Client: The target is a bacterial barstar (barnase inhibitor) domain-containing protein: MKDFYVGFEGEPEIRFVVNGVGVPEQVLRIWDGYFDAIVERIELESGQWTGLALPYHLHEGWYDGAPWKVPDLVHVLGQWRRIRTAGLSPQCLEVHAAVLELLNTAVECNAEVWISEE

The starting nanobody, numbered sequentially like the target, is: QVKLQQSGGGLVQPGGSLRLSCAASESLSSFAVVGWYRQAPGNQRELVATINKGGRTKYADSVKGRFTISRDNAKNTVYLQMNNLEPGDTAVYYCNLIRKEGDGTYPQYWGQGTQVTVSS

Computed backbone of the complex, before any changes:
């Protein structure tokens, strides 16, 4: 498990959780500030927030303590991969890579991914 | 079709204030979230502030303490109060409304944009 939350106690934490049959549970902990810096780079698709950007801009699901299941994991993986990383801090680059690896693993294993804020 | 009418932009000196308005043709209570985004030339559209149906707000770090989102359900209008404006706040500002439909879809509506320019 990678942990990008150490040192930010008291601030919002984003968690990615991988669940699947025959797949060990994986938890990725991310400080909200790193997550915001990356996710805010996801562009509109045909004039709309889609994939991961939709729940992010809705502030529902993961802001009320209810985990959000990623409904189209292949689309979200592609969306995350297309994020322009130029100008991201070294820490944000590590977070982007860790989420990309987690999403790739989940797709390959046909696992579920859940996102929550704590 | 939901229609949005924005107003309140313009040119202002650094340290000045502006209040943006976005009037909706339908009740604001029908939207899951309403908010403000901005886009400077050459940049992506970025979140500035949102307020959900329950009144929970979110602000970009760069505007916290300076900007305040609010809404007036009687006027179907969402506001952005911008104080202590900086040159980096120069952008086109867009209001955005997202509705949750019973069929599981999320129609999204954008205002026409309002230019805010902060310069001496």
């Amino acid at each position: 498990m990678k942990d990008f939350y150490v040192g930010f106690e008291g601030e919002p934490e984003i968690r990615f959780v991988v669940n699947g049959v025959g797949v060990p549970e994986q938890v990725l902990r991310i400080w909200d500030g790193y997550f915001d810096a990356i996710v805010e780079r996801i562009e509109l698709e045909s004039g709309q927030w889609t994939g991961l950007a939709l729940p992010y801009h809705l502030h529902e699901g993961w802001y009320d303590g209810a985990p959000w299941k990623v409904p189209d994991l292949v689309h979200v993986l592609g969306q995350w991969r297309r994020i322009r990383t130029a100008g991201l801090s070294p820490q944000c680059l590590e977070v982007h890579a860790a989420v990309l690896e987690l999403l790739n693993t989940a797709v390959e294993c046909n696992a579920e991914v859940w996102i929550s804020e704590e | 079709q939901v229609k949005l009418q924005q107003s309140g932009g313009g040119l202002v000196q650094p340290g000045g204030s502006l209040r943006l308005s976005c009037a909706a043709s339908e009740s604001l209570s029908s939207f899951a979230v309403v908010g403000w985004y901005r886009q400077a030339p050459g940049n992506q559209r970025e979140l500035v502030a949102t307020i959900n149906k329950g009144g929970r707000t979110k602000y970009a770090d760069s505007v916290k303490g300076r900007f305040t989102i609010s809404r007036d359900n009687a006027k179907n209008t969402v506001y952005l109060q911008m104080n202590n404006l900086e040159p980096g706040d120069t952008a086109v500002y867009y209001c955005n409304l997202i509705r949750k439909e019973g069929d599981g879809t999320y129609p999204q509506y954008w205002g026409q944009g309002t230019q805010v320019t902060v310069s001496s």

Consultant: All structures and outcomes here are computed predictions about the binding interface, not measurements.

Client: Round one puts leucine in place of the binder's Ile98, a CDR3 residue resting against target Leu58. Is that predicted to weaken or strengthen the grip?

Consultant: Weaken it greatly, leaving no reliable pose. Leucine is equally greasy but branches farther from the backbone, so shape may matter here. The starting design stays as the reference, our best so far.

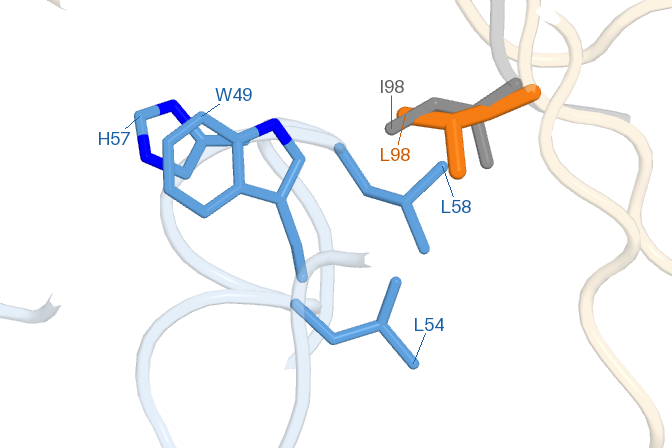
Leucine in place of Ile98 near target Trp49, Leu54, His57 and Leu58, with the old side chain gray, the new one orange and target residues blue. Each close-up shows one of several predicted models, with close polar atoms joined by dashes; the text counts only contacts that most of the models share.

Client: Next is methionine in place of CDR3's Tyr106, which lies against Leu54 and Leu58 in a target helix. Is predicted binding worse than the reference's?

Consultant: Yes, worse. The pose shifts, and methionine touches target Leu54, Pro55 and Glu60 but not Leu58. Despite new contacts elsewhere, binder Tyr37 loses target His57. A flexible chain probably covers the two leucines less well than a ring.

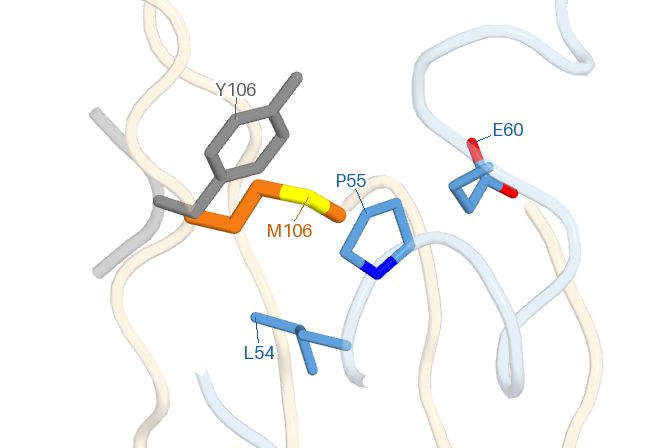
Methionine in place of Tyr106 near target Leu54, Pro55 and Glu60, with the old binder laid onto the new pose.

Client: Say whether leucine in place of CDR3's Lys100, which only grazes target Glu60, raises predicted binding.

Consultant: It doesn't; it lowers it sharply, and the binder can't be placed with confidence. Losing a positive charge near the glutamate may matter, though so faint a contact hardly explains it.

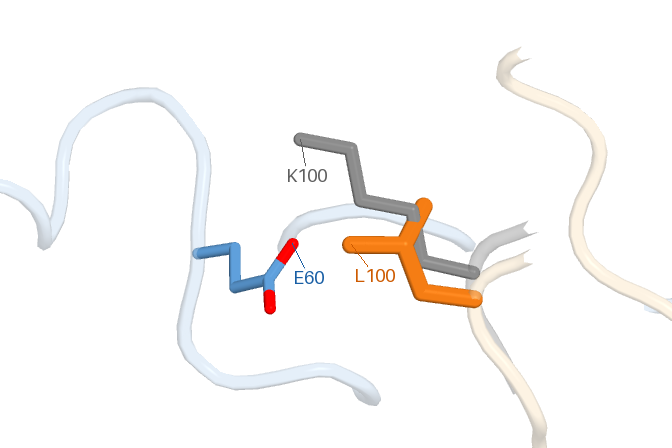
Leucine in place of Lys100 near target Glu60.

Client: What about phenylalanine in place of both Ile98 and Tyr106, which share target Leu58? Does the modelled grip weaken or strengthen?

Consultant: It weakens greatly, with no dependable pose. A ring at 98 might crowd the site, or the hydroxyl at 106 might be missed; this round can't separate them.

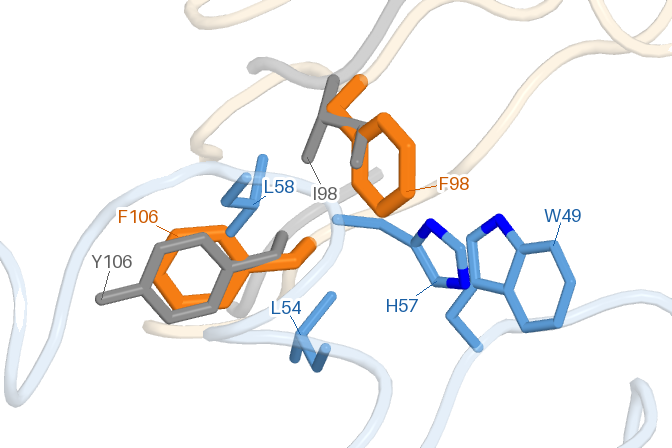
Phenylalanine in place of Ile98 and Tyr106 near target Trp49, Leu54, His57 and Leu58.

Client: CDR3's Gln108 lies against target loop residues Gln48 and Trp49 and hydrogen-bonds to Trp49's backbone. With phenylalanine in its place, is predicted binding worse?

Consultant: Yes, far worse, and no convincing pose emerges. Phenylalanine's ring can't replace the amide's hydrogen bond, which may help anchor the binder to this loop.

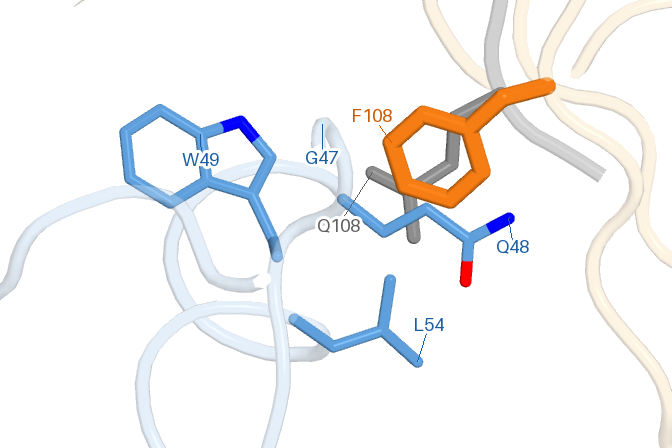
Phenylalanine in place of Gln108 near target Gly47, Gln48, Trp49 and Leu54.

Client: Take threonine in place of Ile98 with lysine in place of Tyr106, again the pair on target Leu58. Does computed binding rise?

Consultant: It doesn't; it falls, and the pose is uncertain. Both changes bring polar groups to a greasy patch, a plausible cost, but neither can be singled out.

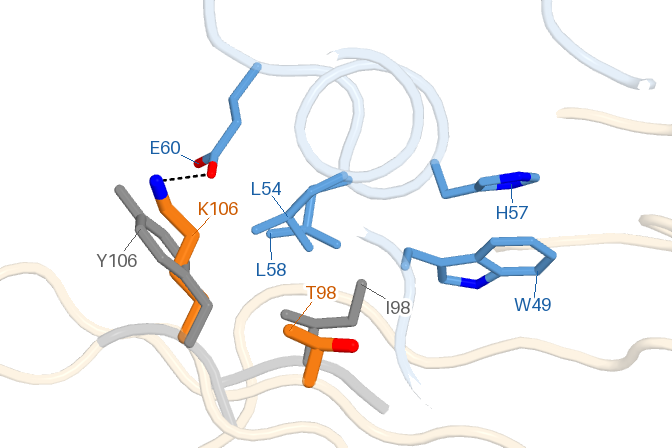
Threonine in place of Ile98 and lysine in place of Tyr106 near target Trp49, Leu54, His57, Leu58 and Glu60.

Client: CDR1's Val33 also touches target Leu58. Does threonine in its place weaken or strengthen the predicted grip?

Consultant: It strengthens it, and this becomes the reference. Threonine keeps the packing and adds a hydrogen bond to Leu58's backbone. It probably suits the spot by offering a hydroxyl within nearly the same shape as valine.

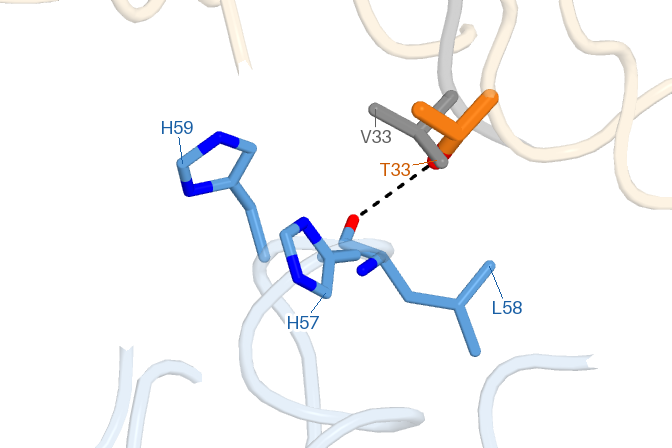
Threonine in place of Val33 near target His57, Leu58 and His59.

Client: CDR3's Gly104 makes no lasting target contact. With tyrosine in its place, is modelled binding worse than the reference's?

Consultant: Yes, worse. Tyrosine finds no steady partner either, so contacts don't explain it. The binder's loop may need glycine's flexibility.

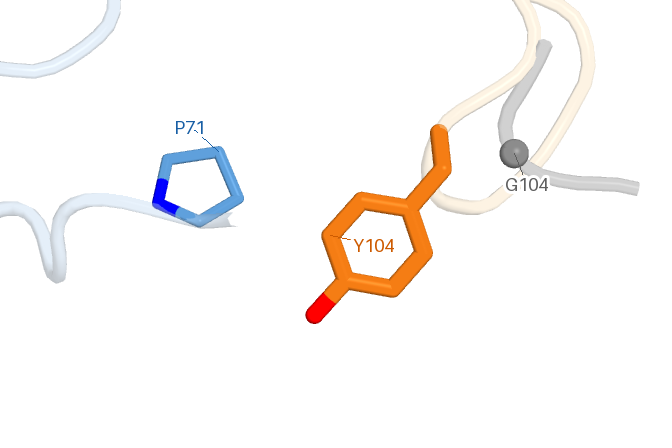
Tyrosine in place of Gly104 near target Pro71.

Client: Now serine in place of Lys53 and isoleucine in place of Thr57, both in CDR2 and neither in steady contact with the target. Say whether they raise predicted binding.

Consultant: They do, and both join Thr33 in the reference. Neither new residue holds the target, but their neighbours gain contacts. Binder Asn52 hydrogen-bonds to target Leu58's backbone, while binder Arg56 bonds to His59's backbone and forms a salt bridge with Asp64. The pair may settle CDR2 into a better position, though the credit can't be divided.

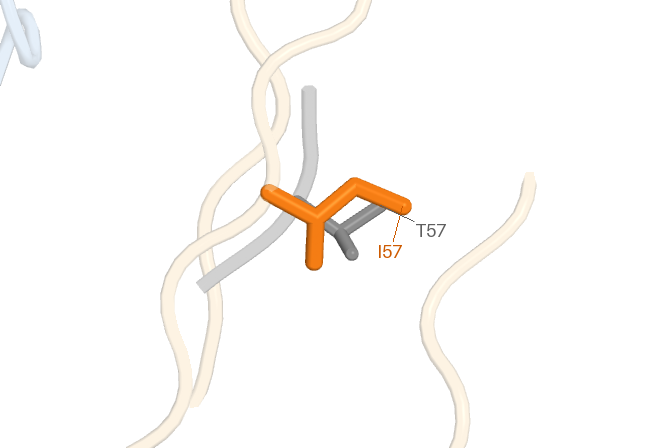
Isoleucine in place of Thr57, with no target residue close enough to be drawn.

Client: Consider valine in place of CDR1's Ala32, which brushes target Leu58 and Glu60, with serine in place of CDR3's Asp103, which has no stable contact. Is the predicted grip weaker or stronger?

Consultant: Much weaker. Both positions touch the target as little as before, but binder Asn52 loses its bond to Leu58 and binder Gln44 leaves target Glu43. Added bulk at 32 or lost charge at 103 might disturb the loops; the cause is unresolved.

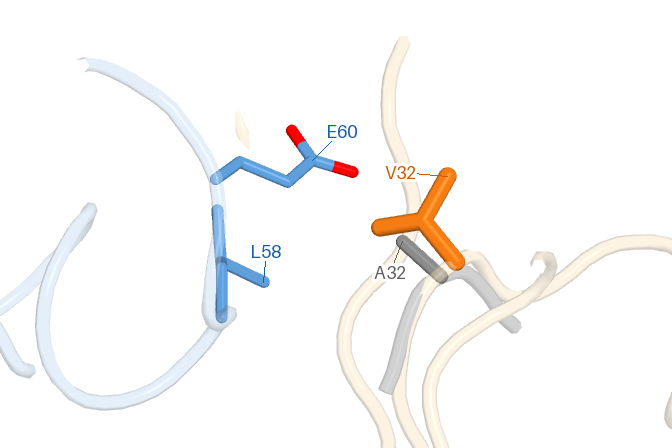
Valine in place of Ala32 near target Leu58 and Glu60.

Client: Binder Arg56 packs against target His59 and Tyr63, hydrogen-bonds to their backbones and pairs with Asp64. Is lysine in its place predicted to bind worse?

Consultant: No, they're comparable, and the reference keeps arginine. Lysine retains only the packing against His59, and Asn52's bond to Leu58 goes too. Those polar contacts apparently add little, perhaps because water competes for them.

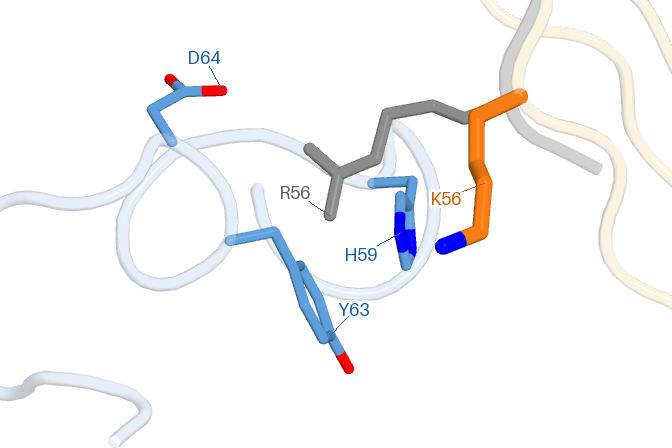
Lysine in place of Arg56 near target His59, Tyr63 and Asp64.

Client: Does valine in place of Ile98, with asparagine in place of Tyr106, raise computed binding? The originals together cover target Leu54 and Leu58.

Consultant: It doesn't; it lowers it steeply. Valine still touches Leu58, but asparagine reaches only Leu54. Binder Thr33 and Asn52 lose their bonds to the target backbone at Leu58 and His59, despite new contacts from binder Lys58 and Lys100. Two smaller side chains probably leave the patch poorly covered.

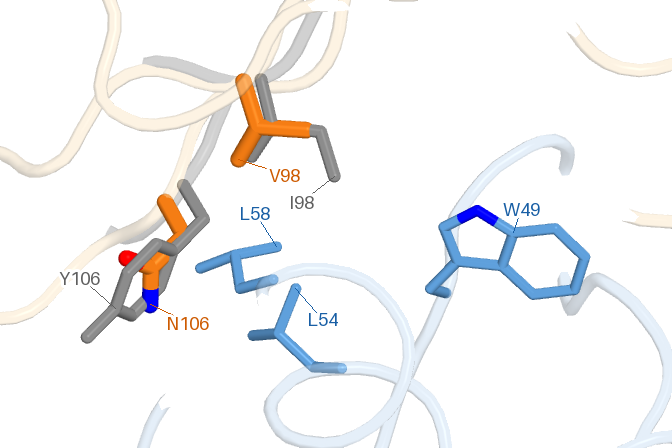
Valine in place of Ile98 and asparagine in place of Tyr106 near target Trp49, Leu54 and Leu58.

Client: Binder Thr33 packs against target Leu58 and bonds to its backbone. Does isoleucine in its place weaken or strengthen the modelled grip?

Consultant: It weakens it greatly. The packing survives, but the hydrogen bond goes, as do bonds from binder Asn52 and Arg56 to the backbone of target Leu58 and His59. Valine also lacks a hydroxyl yet allows those two residues no such role in the starting design, so size is hard to separate from polarity. Isoleucine's extra bulk may hold CDR2 away.

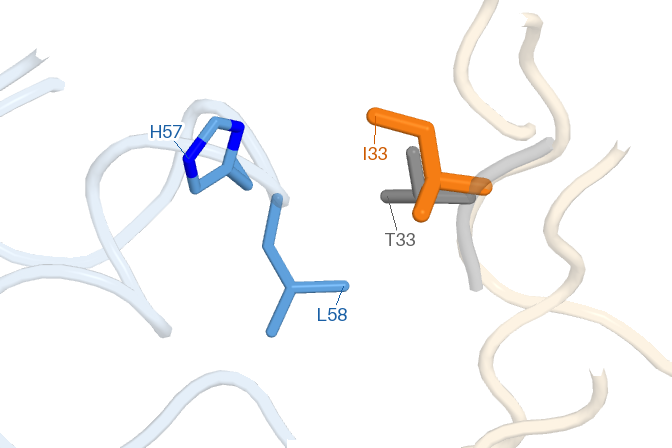
Isoleucine in place of Thr33 near target His57 and Leu58.

Client: Asn96, at the base of CDR3, makes only glancing contact with target Trp49. With isoleucine in its place, is predicted binding worse?

Consultant: Yes, far worse, with no trustworthy pose. That light contact doesn't account for it; asparagine may help support the binder's own loop.

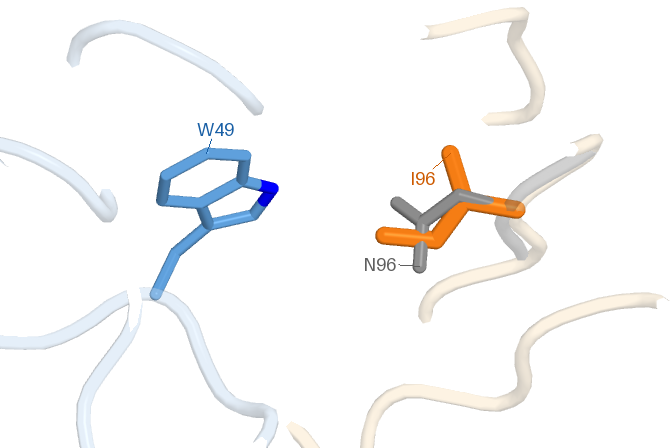
Isoleucine in place of Asn96 near target Trp49, with the variant laid onto the earlier design's pose.

Client: Say whether arginine in place of Tyr106, the ring against target Leu54 and Leu58, raises predicted binding.

Consultant: It doesn't; it lowers it greatly. Arginine keeps Leu58 and forms a salt bridge with target Glu60, but gives up Leu54, and binder Asn52 loses both backbone bonds. As with methionine, reaching Glu60 seems a poor trade for covering both leucines.

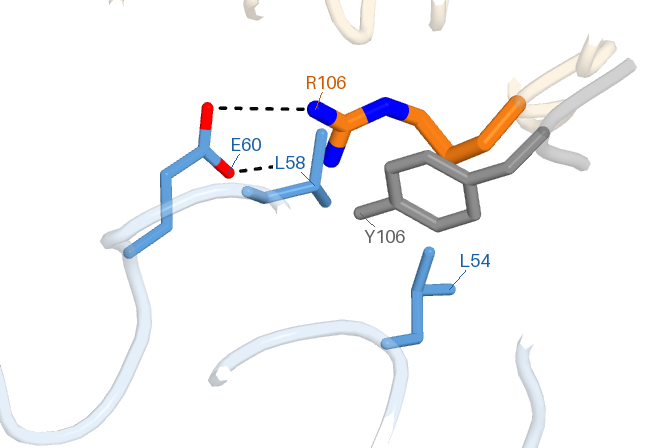
Arginine in place of Tyr106 near target Leu54, Leu58 and Glu60.

Client: CDR3's Arg99 has no persistent target contact. Does leucine in its place weaken or strengthen the predicted grip?

Consultant: It strengthens it, making this the reference. Leucine doesn't engage the target either. Binder Lys58 gains a hydrogen bond to target Tyr56, while Thr33 loses its bond to Leu58. That exchange doesn't clearly explain the gain, which may come from the shape of CDR3.

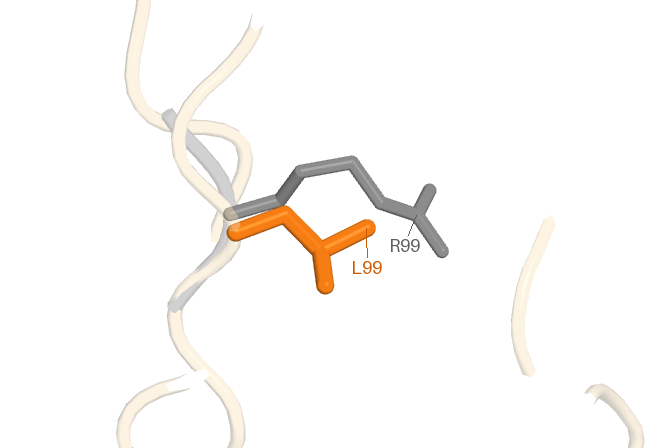
Leucine in place of Arg99, with no target residue close enough to be drawn.

Client: Which design is best overall?

Consultant: The one carrying Thr33, Ser53, Ile57 and Leu99. It is predicted to bind far better than the start, with a confidently modelled interface: QVKLQQSGGGLVQPGGSLRLSCAASESLSSFATVGWYRQAPGNQRELVATINSGGRIKYADSVKGRFTISRDNAKNTVYLQMNNLEPGDTAVYYCNLILKEGDGTYPQYWGQGTQVTVSS

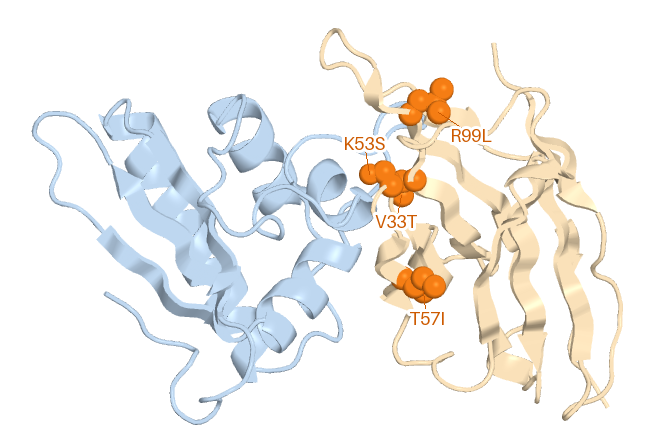
The whole final complex, with the target pale blue, the binder pale orange and the side chains that differ from the start as orange spheres.

Client: What does this target want from a binder?

Consultant: The predictions favor hydrophobic cover for target Leu54 and Leu58, with isoleucine at binder position 98 and tyrosine at 106. Beside them, they favor a small threonine at 33, although its hydrogen bond doesn't persist in the best design. Along the target's exposed backbone they favor polar partners: Gln108 for Trp49, and Asn52 for Leu58 and His59. Position 56 accepts arginine or lysine.

The binder's framework also carries the interface, though no round tests it. Tyr37 and Leu47 meet target His57, Tyr37 and Trp110 flank Trp49, Arg45 and Trp110 touch Leu44, and Gln44 bonds to Glu40, Arg41 and Arg84. In CDR2, binder Lys58 pairs with target Asp36.

The predictions disfavor reshaping the pair at 98 and 106, trading their packing for a salt bridge, adding bulk at 33 or 104, and putting greasy side chains at 96, 100 or 108. Positions without steady contact deserve exploring, since three of the four retained changes lie there, but they can be costly too.